Substitutions in a helical minibinder against SdhE

The starting design was a 63-residue minibinder that laid two helices against the FAD assembly factor SdhE from Pseudomonadota. All structures and binding effects were computed, and none was tested experimentally.

Target: MTGTTRSSEGLSPRRRRLLFRAWRRGTRELDLITGRFADATIDTLSEDELDAFETLCERADLDLYGWLTGSTPVPPEYDTPLYRRIAAFNHAKDAE

Starting design: MSRKEAEERLRYRKEDRKEAREFYKELGDEEFSRDWERIFKRDLRIFLKKYGFSEEVFEEVLQ

This is the structural model for those sequences.
Amino acid sequence: MTGTTRSSEGLSPRRRRLLFRAWRRGTRELDLITGRFADATIDTLSEDELDAFETLCERADLDLYGWLTGSTPVPPEYDTPLYRRIAAFNHAKDAE
Amino acid sequence: MSRKEAEERLRYRKEDRKEAREFYKELGDEEFSRDWERIFKRDLRIFLKKYGFSEEVFEEVLQ
């Protein structure tokens, strides 16, 4: 069962696959971070943002989780505007 | 991290794979399925090495 709270209706195949992958990272905590972000944004991400999000999803889940929690520094090549959107989204959820 | 916590996270990874397999079987998207499995296996190996699981566990998870 996916953790998603949104319908994939009307999404392109690319966006639907990325939404699914965002919820299936392998670490529960990371799934919640990237999955919730994807639920909120997947239908409106630009092509450049989709490229960046797919690139981040190619990274090892333990590496990405370490960056997002601040336990390891994000490499400059992955410190993109999209990455910063995900990190900001996660901080907003933690503050609730 | 305790061994018990690491085993719980391993179980979560197995559940993720089960759900993914159901998803791509229903869609018939063979390229997506191969790519998802590739990433899962790579990440599983990293996890097992980091938390000191034996090589045999890799094969057991994939059964």

Binder helix 1 ran past target F20 and the loop from R24 to T27, while helix 2 met target R21 and E58 to L62. Each variant was built on and compared with the best design so far, called the template. Substitutions always refer to the binder.

1. R9N+D16A+W36F replaced a salt bridge partner of target E29, an aspartate bonded to the target G26 backbone, and a tryptophan against target R24. The variant was predicted to keep roughly the template's affinity and was not retained. Binder A16 and F36 still met target R24, and the lost bridge appeared dispensable in this combination.

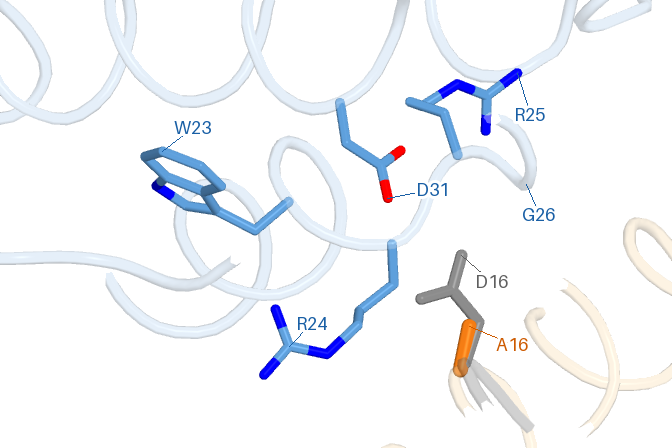
D16A near target R24, G26 and D31, with the old side chain gray, the new one orange and target residues blue. Each close-up shows one of several predicted models, with close polar atoms joined by dashes; the text counts only contacts that most of the models share.

2. L27E changed a helix 1 leucine with no stable target contact. Against the template, modeled binding was about a tie, and the leucine stayed. The glutamate found no steady partner either, which probably explains the indifference.

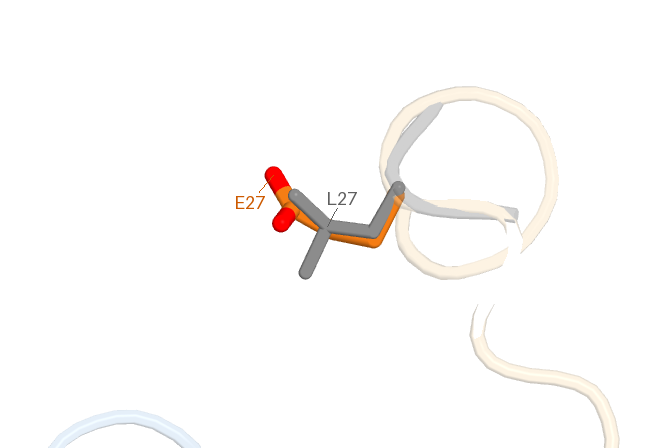
L27E, with no target residue near enough to draw.

3. D16N+D35N+D43N neutralized aspartates lying near target D31, E58 and D61, respectively; binder D35 also bridged to target R21. The variant was computed to be a stronger binder and became the template. Binder N35 hydrogen-bonded to target R21 and E58. Relief of acid-acid repulsion was a plausible cause, though no substitution was isolated.

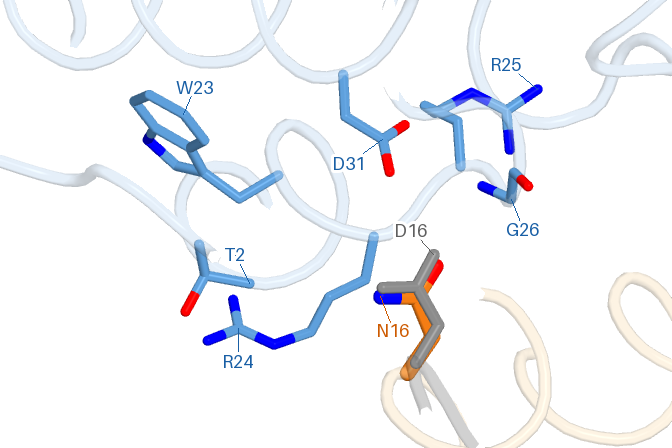
D16N beside target R24, G26 and D31.

4. F32S+N43D+I46L altered helix 2 residues that respectively touched target R17, touched D61, and grazed A60 and L62. The variant was predicted to gain affinity and was carried forward. Binder S32 only brushed target R17, while binder Y24 now met it; binder D43 regained its bond to the target D61 backbone, and binder K50 reached target L62. The contributions could not be separated.

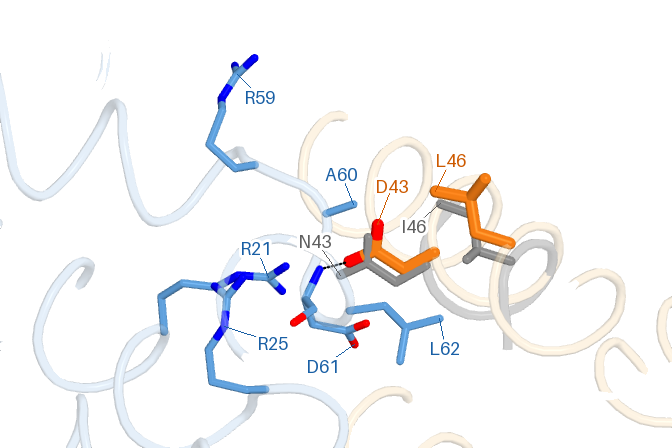
N43D and I46L near target A60, D61 and L62.

5. R9P+R42G+D43L replaced an arginine against target T27 and two residues bonded to the target backbone at E58, R59 and D61. In predicted binding, the template had a large advantage. No reliable pose emerged; proline and glycine may have destabilized the helices, besides the loss of hydrogen-bonding side chains.

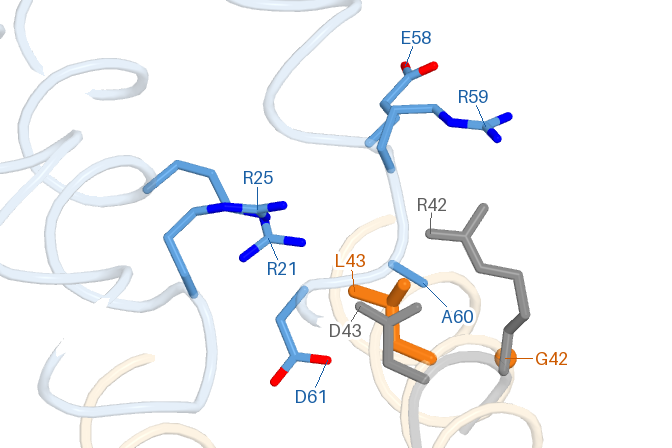
D43L and R42G near target E58 to D61.

6. F23W+W36G+D43F changed aromatics that both touched target F20, and the aspartate at target D61. The variant was modeled as a far weaker binder than the template. It could not be placed confidently, so crowding by the larger rings or a cavity at the glycine remained conjecture.

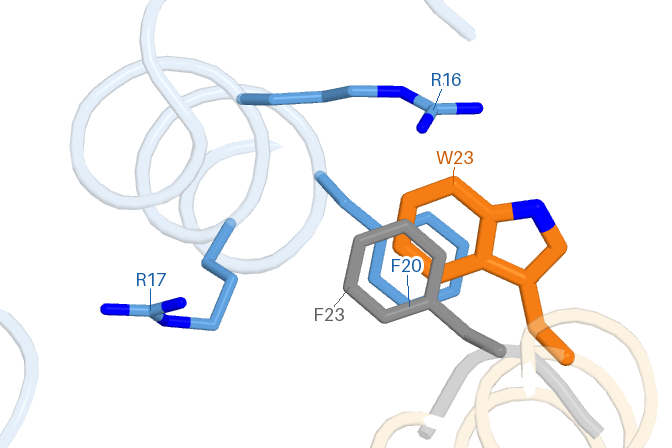
F23W beside target R16, R17 and F20.

7. I39N made a helix 2 residue resting on target E58 polar. The variant was expected to keep about the same affinity and was set aside. The asparagine hydrogen-bonded to target E58 and touched R21, apparently an even trade for nonpolar packing.

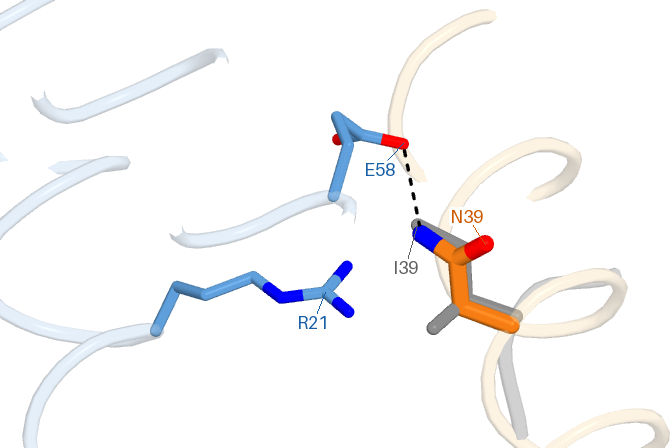
I39N with target R21 and E58.

8. R13N+A20F+F23W replaced the arginine bridging to target D61 and enlarged two residues facing target F20. The computed binding comparison heavily favored the template. The pose was uncertain, leaving both lost charge pairing and excess bulk as possible causes.

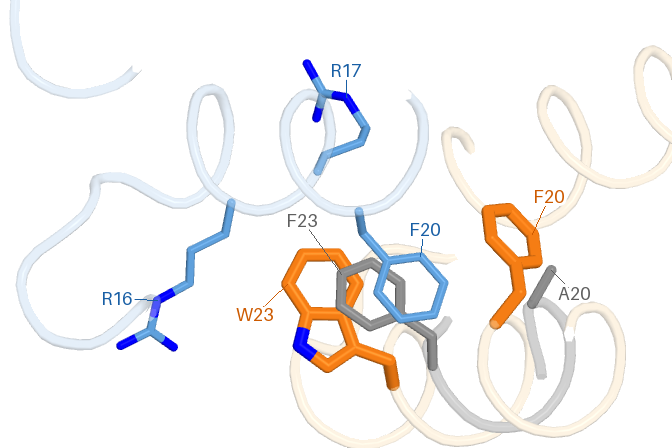
F23W and A20F near target R16, R17 and F20.

9. R13M+N16H+F23L changed helix 1 residues that met target G26 and D61, R24, and R17 and F20, respectively. The variant was predicted to be a much weaker binder than the template. The histidine bonded to the target R25 backbone, but the leucine lost target R17 and the methionine could not bridge to target D61. Either loss may have contributed.

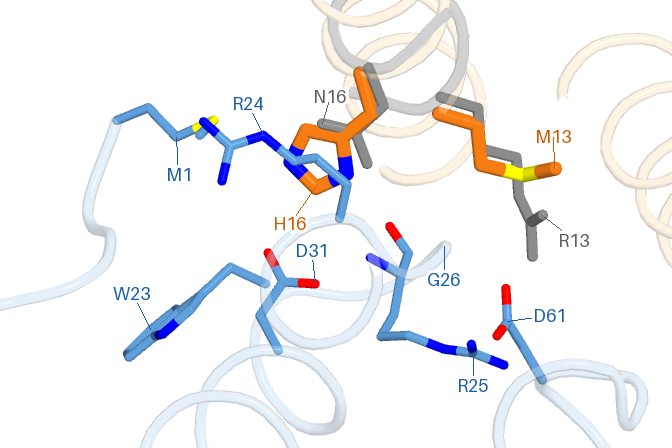
N16H and R13M near target R24, R25, G26 and D61.

10. D43N again neutralized the aspartate that bonded to the backbone of target D61 while lying near its negative charge. The variant was predicted to gain affinity and became the template. The asparagine stayed against target D61 and bonded to the R25 backbone. An amide likely suited this site by donating a hydrogen bond without repulsion, suggesting that variant 4 had improved despite N43D.

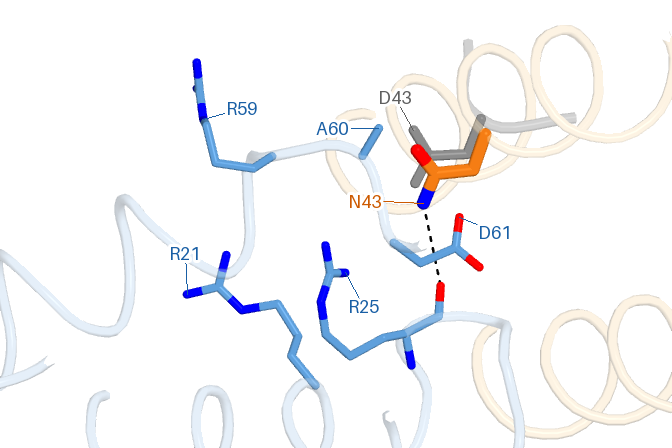
D43N with target R25, A60 and D61.

11. R13H alone replaced the arginine that lay on target G26 and paired with D61. In modeled binding, the advantage went to the template by a wide margin. Histidine kept the packing but lost the salt bridge, probably being too short and mostly uncharged.

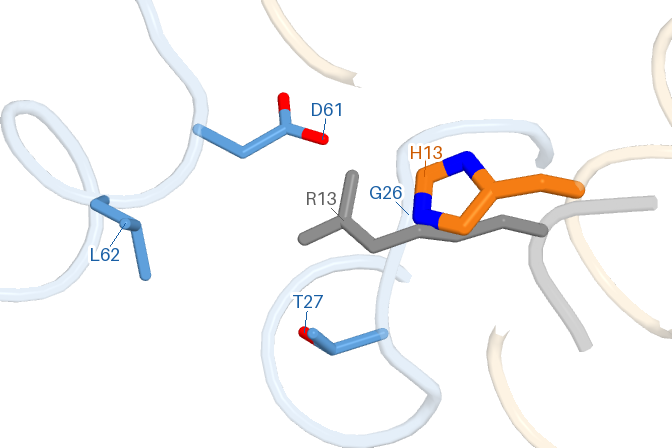
R13H near target G26 and D61.

12. Y12N+Y24W+I39R replaced a tyrosine covering target G26 to R28 and D31, a tyrosine grazing target F20 and R21, and the isoleucine on target E58. The variant was computed to be a weaker binder than the template. Binder N12 hydrogen-bonded to target G26 and D31 but packed only against R28. New contacts from the tryptophan to target R17 and the arginine to target E58 apparently did not compensate.

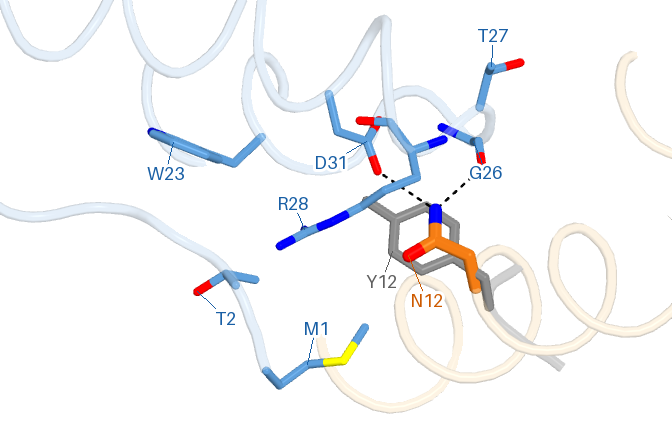
Y12N near target G26, T27, R28 and D31.

13. I39R alone put a positive charge where isoleucine touched target E58. The variant was predicted to roughly match the template's affinity and was not adopted. A salt bridge to target E58 was perhaps offset by repulsion from target R21. This pointed to the tyrosine substitutions as the cost in variant 12.

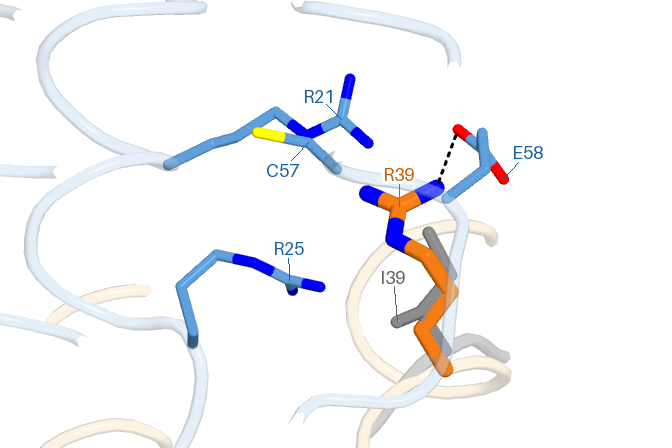
I39R with target R21 and E58.

14. R13A+L27S+N35V replaced the partner of target D61, a leucine skimming target R17, and an asparagine bonded to target E58. Predicted binding strongly favored the template. No dependable pose was found, although losing binder R13 could have sufficed, given variant 11.

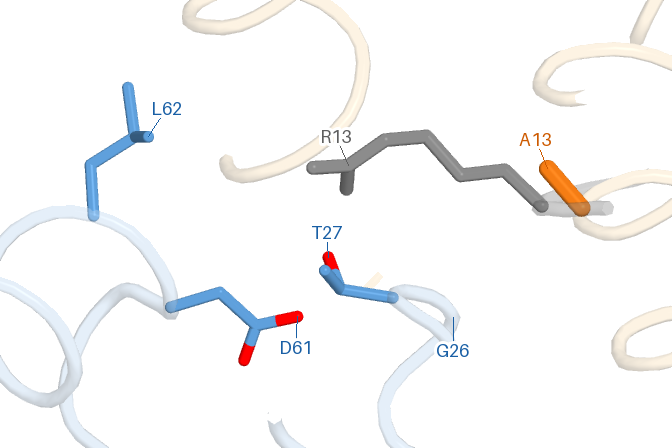
R13A near target G26 and D61.

15. Y12D+R13E+R38H changed the partners of target D31, D61 and E58, respectively. The variant was modeled as a far weaker binder than the template. Its placement was unresolved, but acids introduced opposite target acids would likely be repelled.

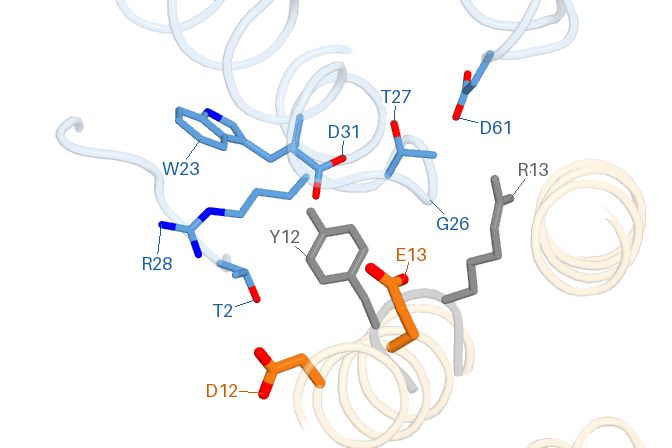
Y12D and R13E near target G26, D31 and D61.

16. W36E+R42I+N43R replaced a tryptophan lightly touching target F20, R21 and R24, an arginine bonded to the target E58 and R59 backbone, and the asparagine at target R25 and D61. The variant was predicted to lose much of the template's affinity. Binder E36 and R43 bridged to target R21 and D61, respectively, but binder I42 made no stable contact and binder R13 lost its bridge. The new arginine may have competed for target D61.

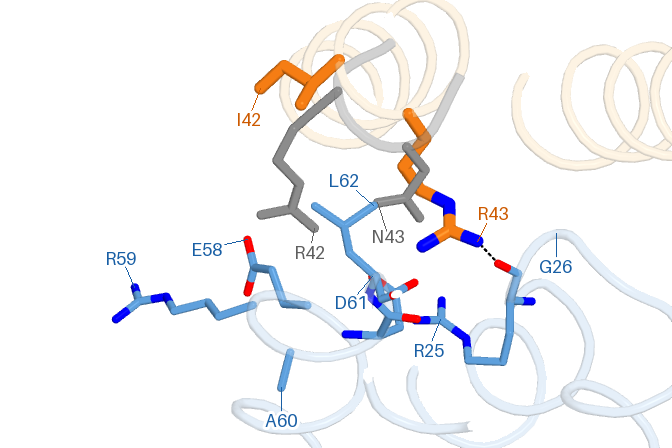
N43R and R42I near target R25, E58, R59 and D61.

17. N16Y enlarged the asparagine resting against target R24. In computed binding, the template came out far ahead. The new tyrosine reached target G26 and D31, while binder Y12 lost its packing on target G26, T27 and D31. The added ring seemingly displaced its neighbor one helical turn away.

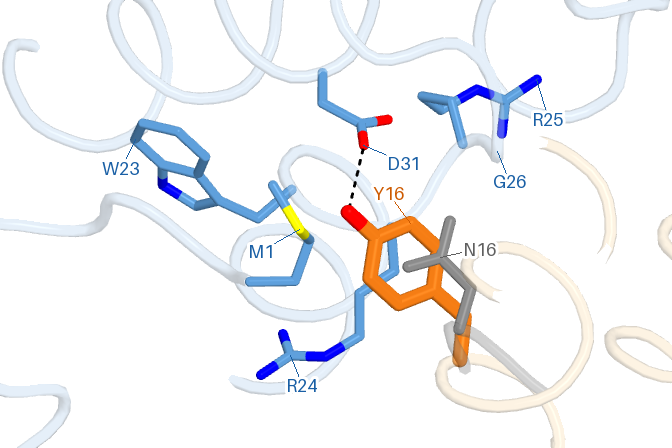
N16Y with target R24, G26 and D31.

18. Y12Q replaced the ring that lay across target G26 to R28 and hydrogen-bonded to D31. The variant was predicted to be a far weaker binder than the template. Glutamine preserved the hydrogen bond but not the packing, implying that the ring's broad contact mattered.

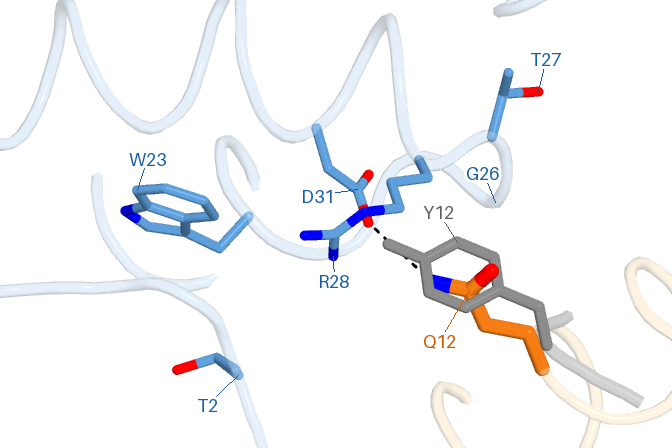
Y12Q near target G26, T27, R28 and D31.

The best design was variant 10, which carried D16N+F32S+D35N+D43N+I46L and was predicted to bind far better than the starting design, with a confidently modeled interface.

Final design: MSRKEAEERLRYRKENRKEAREFYKELGDEESSRNWERIFKRNLRLFLKKYGFSEEVFEEVLQ

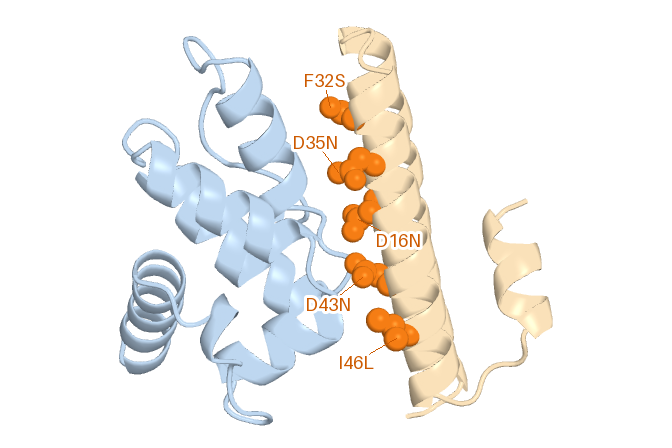
The final complex, with the target pale blue, the binder pale orange and side chains differing from the start as orange spheres.

The predictions favored two helix 1 anchors, each supported by a single substitution: binder Y12, spreading its ring over target G26 to R28 and bonding to D31, and binder R13, pairing with target D61. Near target acids, they favored neutral amides over aspartates, most clearly at binder position 43; positions 16 and 35 improved only as part of a group.

The favored interface also kept a small A20 and an aromatic F23 on the binder against target F20, and binder R42 on the target E58 and R59 backbone, though these were changed only in combinations. Binder E19, D29 and R38 formed salt bridges to target R24, R17 and E58, respectively, while binder positions 27 and 39 tolerated the single substitutions tried. The predictions disfavored losing either anchor or putting a bulky ring at position 16 and, less certainly, enlarging the residues facing target F20, placing proline or glycine in the helices, or adding a rival for target D61.